# Antibody mutations against an Erysipelotrichaceae sporulation protein

A tyrosine on one of the target's strands marks this site, lying among leucines, methionines and a few charged side chains. The target was a sporulation protein from Erysipelotrichaceae, possibly a single domain of it, and the binder was an antibody Fv. All structures and binding changes here were computed, not measured.

Target sequence: MLSIENNKIMMEHYTELVSVTSSFVSVRFKDYKLHVSGKDLKILALEATEIYMAGKLESIEFVYEK

Starting antibody: VH: QVQLVQSGAEVKKPGSSVKVSCKASGGTFRRYIISWVRQAPGQGLEWMGWILIVFDYTNYAQKFQGRVIITADESSNTAYMELNSLKSEDTAVYYCAKILTVPSYGEGFYLHYNLDIWGQGTMVTVSS VL: DIVLTQTPLSLPVSLGDQASISCRSSQSLLYGGSSNSLHWYLQKPGQSPKLLIYKASDRFSGVPDRFSGSGSGTDFTLKISRVEAEDLGVYFCSQNDEDYKITFGAGTKLELK

Modelled complex:
């Protein structure tokens, strides 16, 4: 589950936080990775199954696993 | 059960620095946000700053900006608070506390930062 | 910085009394028109603070229902319906702002007459 509103991003049911920088966040889900690109990206909360982040979004890419 | 255990009391001279440790047990340390709060004798609580450990991201109270350094070491499950250029008014009990993040939804989400688990406190005395 | 003003600073009571503590914020804490980022802590003598109430009115786990929080925006109240001896200590309100900075009120000491 992905929710985006007012420069805030919530991701639900993630399995792994792969990488985090101020310009790029990669998150693994069951069947894909989500690549978030932007500026001033930051994680506001990291829960067991939920990620809350904010920043200036530029792109979101769904990368499906083979 | 998450627990926070702090380093022992310290006596320091004016102009020196102190570094207080806060060791976490239980849970997943890299997910934590560890906050530092102090309390001068007979006084109220004063927030100093927090660290979001996984991102190595800090937020400091304006009053302490430039004097406080908050760090964490994931390999030892330990957070640290270093306060520089100590003065007698820095005499206080220093607490670490874990933030409990509670979301609310409306136009997007809003996070509420609550301090649900506190260390036992570390007395720092600054005297000549 | 958001300033929280607690009144009274000292509240003498008898056991069994109702107690009421006020916290006023310098800015609205009602974010998104739906939730208040105002929290209450109790510090008993010689102990670390403990979370009582979050989001103005939600009781933290294990907190007795004689504690209730109310209010919205800038004005908040903590009530204790029947004060017990274990309720004595200093009550602090706290807030986080939208930049996730935290401030505390000065505290209200609940003490026996």
């Amino acid at each position: 589950m992905l929710s985006i509103e007012n420069n805030k991003i919530m991701m639900e049911h993630y399995t792994e936080l792969v990488s985090v920088t101020s310009s790029f966040v990669s998150v693994r889900f069951k069947d894909y990775k989500l690549h978030v690109s932007g500026k001033d990206l930051k994680i506001l909360a990291l829960e067991a199954t939920e990620i809350y982040m904010a920043g200036k979004l530029e792109s979101i890419e769904f990368v499906y696993e083979k | 059960q998450v627990q926070l255990v702090q380093s022992g009391a310290e006596v320091k001279k004016p102009g020196s620095s102190v570094k207080v440790s806060c060791k976490a047990s239980g849970g997943t340390f890299r997910r934590y946000i560890i906050s530092w709060v102090r309390q001068a004798p007979g006084q109220g609580l004063e927030w100093m700053g927090w660290i979001l450990i996984v991102f190595d991201y800090t937020n400091y109270a304006q009053k302490f900006q430039g004097r406080v350094i908050i760090t964490a070491d994931e390999s030892s499950n330990t957070a640290y608070m270093e306060l520089n250029s100590l003065k007698s008014e820095d005499t206080a009990v220093y607490y670490c506390a874990k933030i409990l993040t509670v979301p609310s939804y409306g136009e997007g989400f809003y996070l509420h930062y609550n301090l649900d688990i506190w260390g036992q406190g570390t007395m720092v005395t600054v005297s000549s | 910085d958001i300033v929280l003003t607690q009144t009274p600073l000292s509240l003498p009571v008898s056991l069994g009394d109702q107690a009421s503590i006020s916290c006023r914020s310098s800015q609205s804490l009602l974010y998104g028109g739906s939730s208040n980022s105002l929290h209450w802590y109790l510090q008993k003598p010689g102990q670390s603070p403990k979370l009582l109430i979050y989001k103005a009115s939600d009781r933290f786990s294990g907190v007795p229902d004689r504690f209730s929080g109310s209010g919205s925006g800038t004005d908040f109240t903590l009530k204790i319906s029947r004060v017990e001896a274990e309720d004595l200590g200093v009550y602090f309100c706290s807030q986080n702002d939208e930049d996730y900075k935290i401030t505390f009120g000065a505290g209200t000491k609940l003490e026996l007459k």

Residues are numbered sequentially along each chain, not by an antibody scheme. Each mutant was built on and compared with the best design so far, called the reference.

## 1. Heavy-chain R31H and F55Q

Making R31H and F55Q together raised predicted binding greatly. In CDR-H1, arginine had touched target L46 and A48, while histidine kept only L46. In CDR-H2, phenylalanine had rested against target V20 and T21. Glutamine kept V20 and hydrogen-bonded to the backbone of target L41 and I43. Satisfying that backbone was a plausible source of the gain, although neither mutation was tested alone. This mutant became the reference.

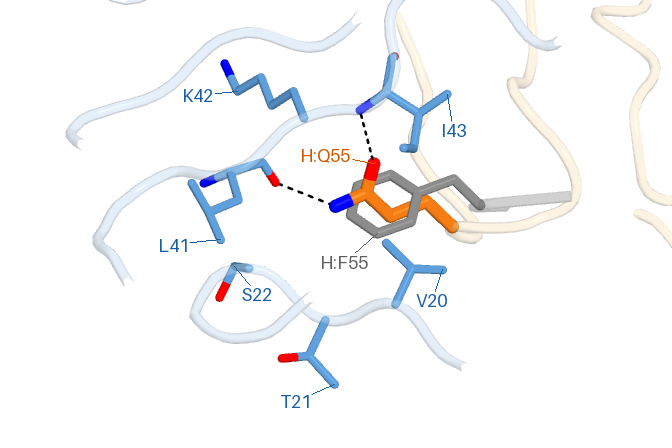
Heavy-chain F55Q near target V20, L41 and I43, with the old side chain gray, the new one orange and target residues blue. In every panel, a dashed line is a polar contact in that particular model; the discussion ignores those that don't recur across predictions.

## 2. Heavy-chain Y105R

The Y105R mutation had no net effect on modelled binding. The CDR-H3 tyrosine had hydrogen-bonded to target Y52, whereas arginine only grazed target M1, S3 and M10. Elsewhere, heavy-chain R30 gained a bond to the target L17 backbone and heavy-chain L111 reached target A45, while heavy-chain F109 lost target L44. The bond to Y52 was apparently dispensable or compensated for. The reference was unchanged.

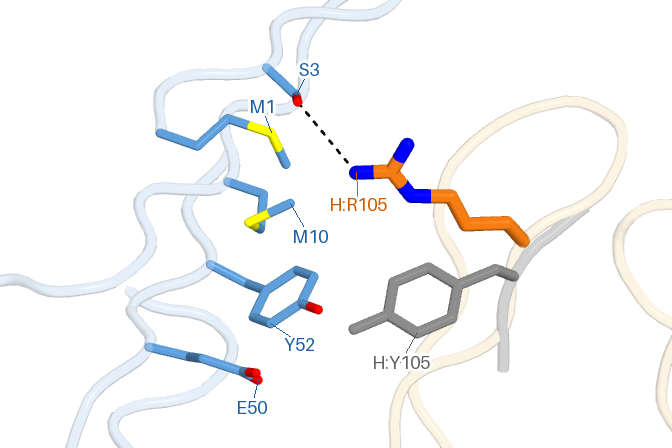
Heavy-chain Y105R with target M1, S3, M10 and Y52.

## 3. Heavy-chain Y57Q

Following Y57Q, predicted affinity increased. The CDR-H2 tyrosine had lain against target K42. Glutamine preserved that contact and added a hydrogen bond to the target I43 backbone, and heavy-chain R30 bonded to the backbone of target L17. A flexible amide seemed to suit this strand, whose main chain offered polar partners. Y57Q was carried forward.

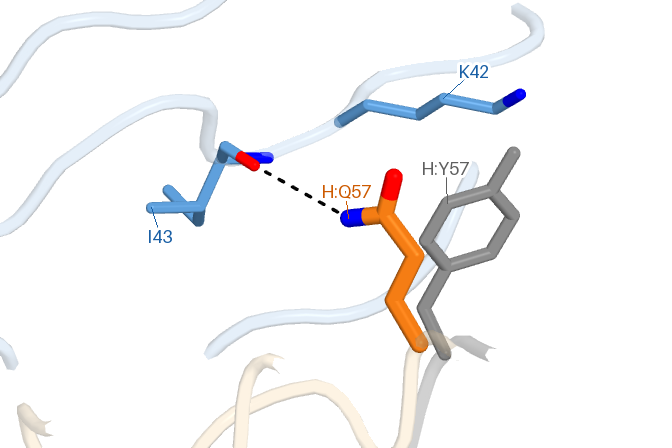
Heavy-chain Y57Q beside target K42 and I43.

## 4. Heavy-chain L52F and F109L

For L52F with F109L, the model expected binding to fall sharply. Phenylalanine at 52 extended the leucine's contacts from target I43 and L44 to A45 and L46, but heavy-chain V54 lost target L17, and heavy-chain Q55 lost target V20 and its bond to L41. In CDR-H3, leucine at 109 still held target K8 but gave up the ring's contacts with target M10, L44 and Y52. Crowding in one loop and underfilling in the other could both have contributed. Neither mutation was kept.

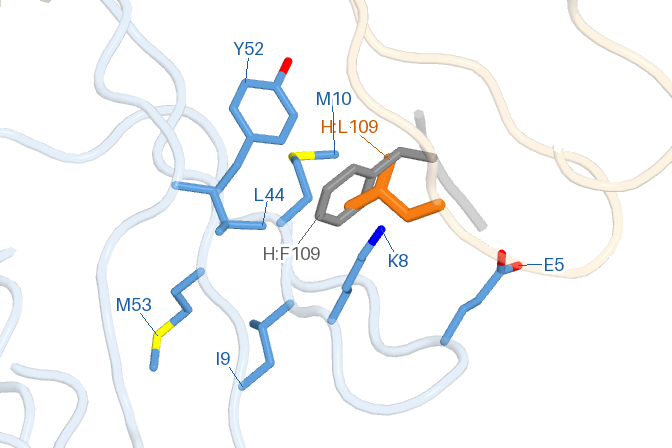
Heavy-chain F109L with target K8, M10, L44 and Y52.

## 5. Heavy-chain Q55F and F109V

With Q55F and F109V, predicted binding went far down. The model could not place this mutant reliably, so its contacts were unknown. Phenylalanine at 55 lacked the amide that had bonded to target L41 and I43, and valine at 109 was probably too short to span target M10, L44 and Y52. The reference stood.

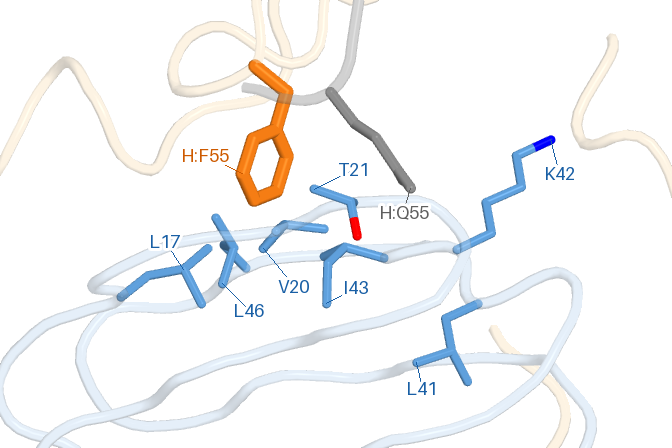
Heavy-chain Q55F near target V20, L41, K42 and I43.

## 6. Heavy-chain Q57H and Y113R

Introducing Q57H and Y113R severely impaired modelled binding, and no dependable arrangement of the complex emerged. In the reference, these positions had hydrogen-bonded to the backbone of target I43 and L44, respectively. Histidine and arginine can form such bonds too, but perhaps not with the same geometry. Their separate effects were unresolved, and both were dropped.

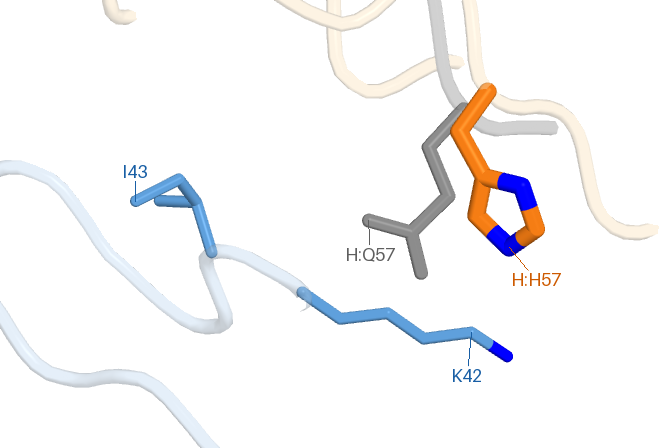
Heavy-chain Q57H beside target K42 and I43, with the mutant laid onto the reference's pose.

## 7. Heavy-chain P103L

After P103L, predicted affinity decreased. The CDR-H3 proline had touched target Y52, and leucine reached target M10 as well. However, heavy-chain Y105 lost its bond to Y52, heavy-chain F109 traded target L44 for E5, and heavy-chain Q57 left target K42. Proline restricts backbone motion, so it may have held the loop in shape. It was retained.

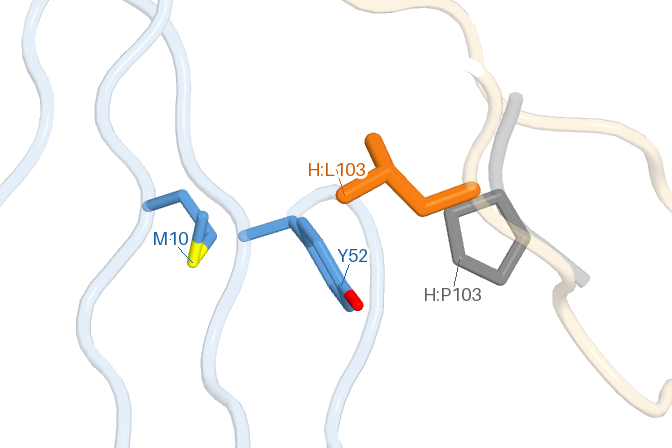
Heavy-chain P103L against target M10 and Y52.

## 8. Heavy-chain T101Y and Y113E

The model expected a steep drop in binding from T101Y with Y113E, and it found no trustworthy pose. The CDR-H3 threonine had sat against target A45, with a backbone hydrogen bond to target E47. Tyrosine may have been too bulky there, while glutamate at 113 removed the hydroxyl available to the target L44 backbone. The pair was discarded.

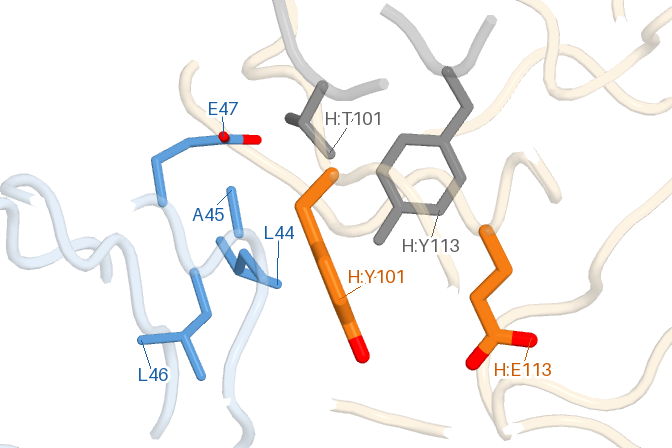
Heavy-chain T101Y and Y113E along target L44, A45, L46 and E47.

## 9. Heavy-chain L52F and Y110G

Combining L52F with Y110G lowered predicted binding greatly. Phenylalanine again spread over target I43 through L46, and heavy-chain V54 and Q55 lost the same contacts as in mutant 4, suggesting that the ring displaced its neighbors. The tyrosine at 110 had only brushed target K8, and glycine made no lasting contact, but it could have loosened CDR-H3. The reference was kept.

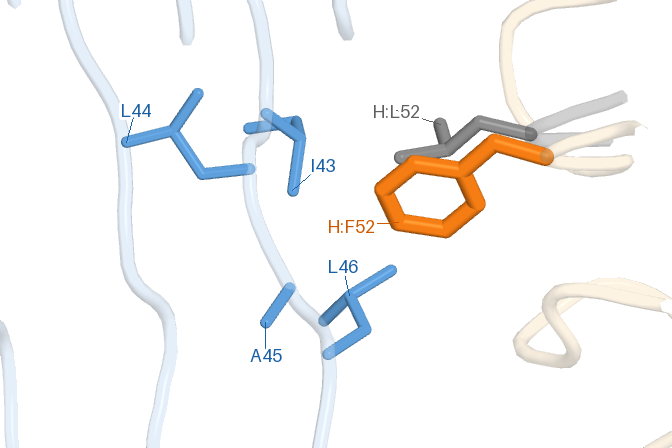
Heavy-chain L52F over target I43, L44, A45 and L46.

## 10. Heavy-chain T101R

T101R alone caused a large loss of modelled binding, leaving the antibody without a credible position on the target. Arginine might have paired with nearby target E47 or E50, but no such pairing could be established. As with tyrosine earlier, the spot beside target A45 probably lacked room for a large side chain. Threonine stayed.

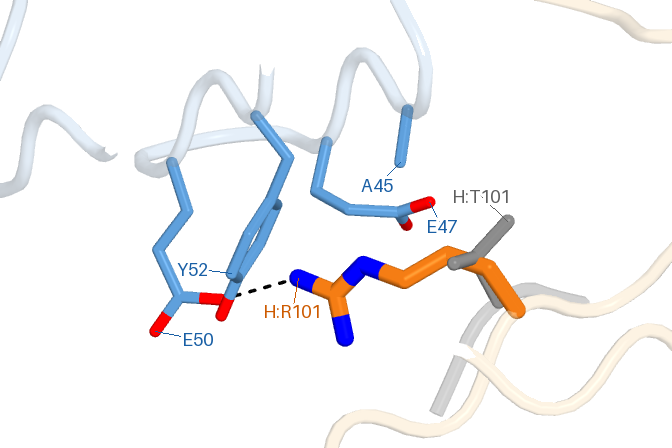
Heavy-chain T101R near target A45, E47, E50 and Y52.

## 11. Heavy-chain I33K

Predicted affinity decreased sharply with I33K. The CDR-H1 isoleucine had made only slight contact with target L44, and lysine hydrogen-bonded to that residue's backbone. Meanwhile, heavy-chain L52 lost L44 and heavy-chain Q57 lost target K42. Placing a charge among nonpolar side chains may have cost more than the new bond returned. The mutation was not adopted.

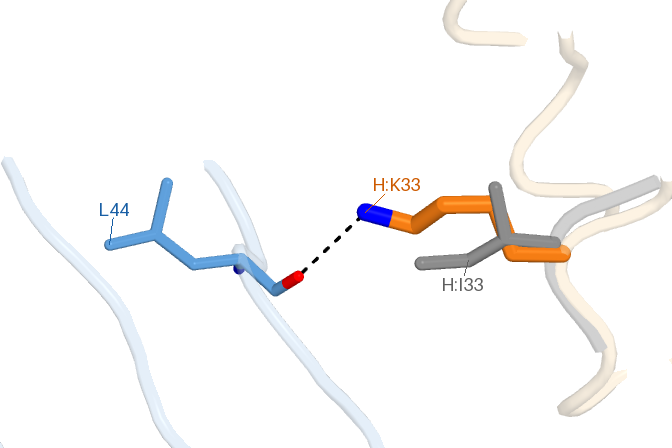
Heavy-chain I33K beside target L44.

## 12. Heavy-chain L52V and Y113S

For L52V with Y113S, binding was expected to fall a long way. Valine kept target I43 but lost L44, and serine did not maintain the tyrosine's bond to the L44 backbone. Heavy-chain Q57 also lost target K42 and its bond to I43. Shortening both side chains seemed to loosen the hold on this strand, and neither was carried forward.

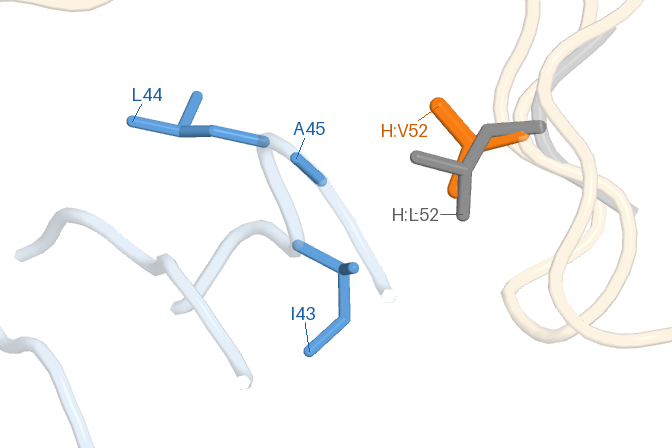
Heavy-chain L52V near target I43, L44 and A45.

## 13. Heavy-chain F109W

Making F109W raised predicted binding. Tryptophan kept the phenylalanine's backbone hydrogen bond to target K8 and its contacts with target K8, M10, L44 and Y52, and it also reached target M53. Heavy-chain L111 gained target A45, although heavy-chain R30 lost its bond to target L17. The broader ring probably covered this largely hydrophobic patch more fully. This mutant became the reference.

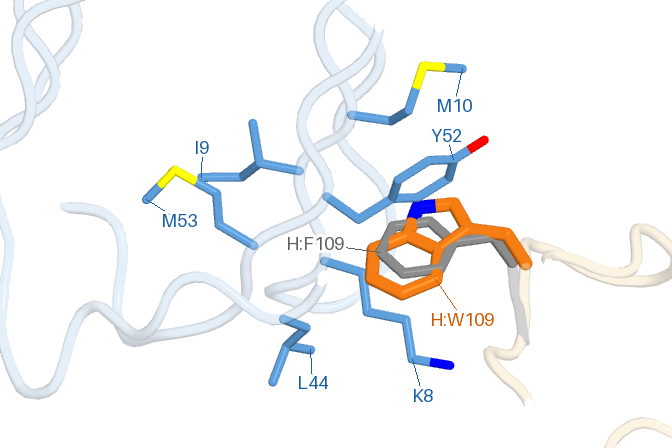
Heavy-chain F109W among target K8, M10, L44, Y52 and M53.

## 14. Heavy-chain V54I

The V54I mutation impaired modelled binding. Valine and isoleucine both touched target L17 and L46 from CDR-H2, so the contacts did not explain the loss. Valine was retained.

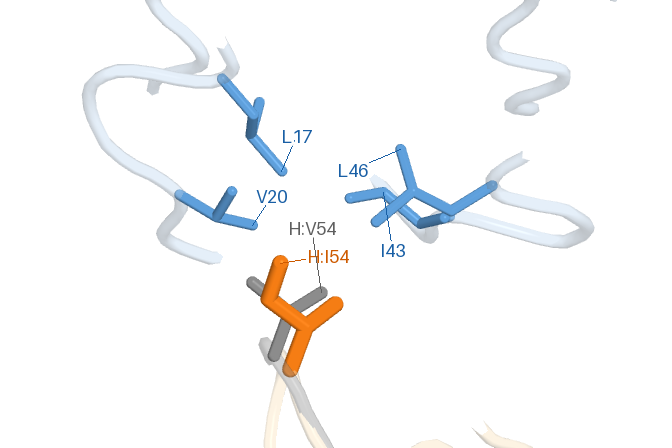
Heavy-chain V54I with target L17 and L46.

## 15. Heavy-chain Q55T

Following Q55T, predicted affinity decreased. Threonine touched target V20 and I43, but gave up the glutamine's contact with target K42 and its bonds to the L41 and I43 backbone. Heavy-chain L52 also lost target L44. Polarity alone was apparently insufficient without glutamine's reach, and the reference stood.

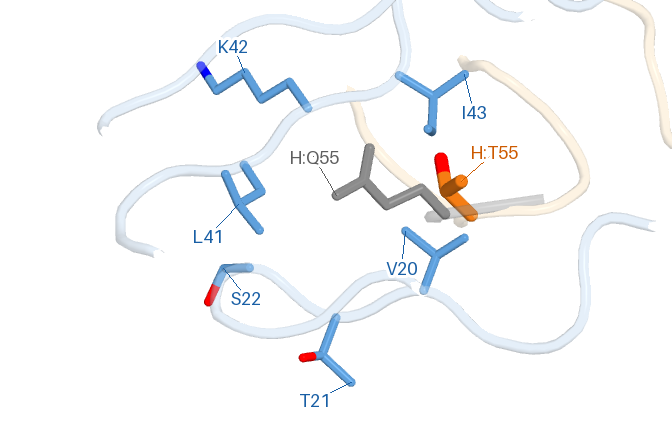
Heavy-chain Q55T near target V20, L41, K42 and I43.

## 16. Heavy-chain W109S

For W109S, the model expected binding to fall steeply. Serine preserved the backbone hydrogen bond to target K8 but none of the tryptophan's packing. Other contacts shifted too, including loss of the bond from heavy-chain Y105 to target Y52. This single mutation suggested that the position's value lay largely in its side chain. Tryptophan stayed.

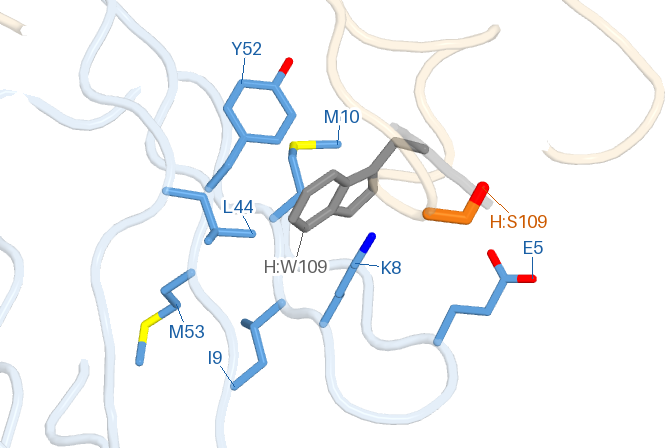
Heavy-chain W109S with target K8, M10, L44, Y52 and M53.

## What the predictions favored

The best design was mutant 13, carrying heavy-chain R31H, F55Q, Y57Q and F109W. It had a confidently modelled interface and was predicted to bind far better than the starting antibody.

Final antibody: VH: QVQLVQSGAEVKKPGSSVKVSCKASGGTFRHYIISWVRQAPGQGLEWMGWILIVQDQTNYAQKFQGRVIITADESSNTAYMELNSLKSEDTAVYYCAKILTVPSYGEGWYLHYNLDIWGQGTMVTVSS VL: DIVLTQTPLSLPVSLGDQASISCRSSQSLLYGGSSNSLHWYLQKPGQSPKLLIYKASDRFSGVPDRFSGSGSGTDFTLKISRVEAEDLGVYFCSQNDEDYKITFGAGTKLELK

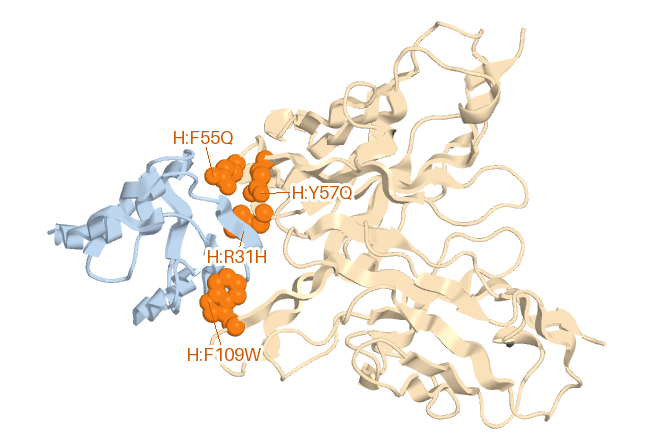
The final complex, with the target pale blue, the antibody pale orange and side chains that differ from the start as orange spheres.

The predictions favored a large aromatic at heavy-chain 109, ideally tryptophan, over target M10, L44, Y52 and M53. They also favored glutamines at heavy-chain 55 and 57, long enough to hydrogen-bond to the target backbone at L41 and I43. Target L44 was surrounded by heavy-chain L52, W109 and L111 and light-chain Y100, with heavy-chain Y113 bonded to its backbone. Keeping heavy-chain L52 and Y113 looked prudent, although both were changed only in paired mutants.

Heavy-chain V54, T101 and P103 were best left compact, while heavy-chain 105 tolerated arginine. The changes to avoid were a small side chain at heavy-chain 109, a bulky one at 101 and a lysine at 33. An added contact was generally not favored when neighboring residues lost theirs along the target strand from K42 to L46.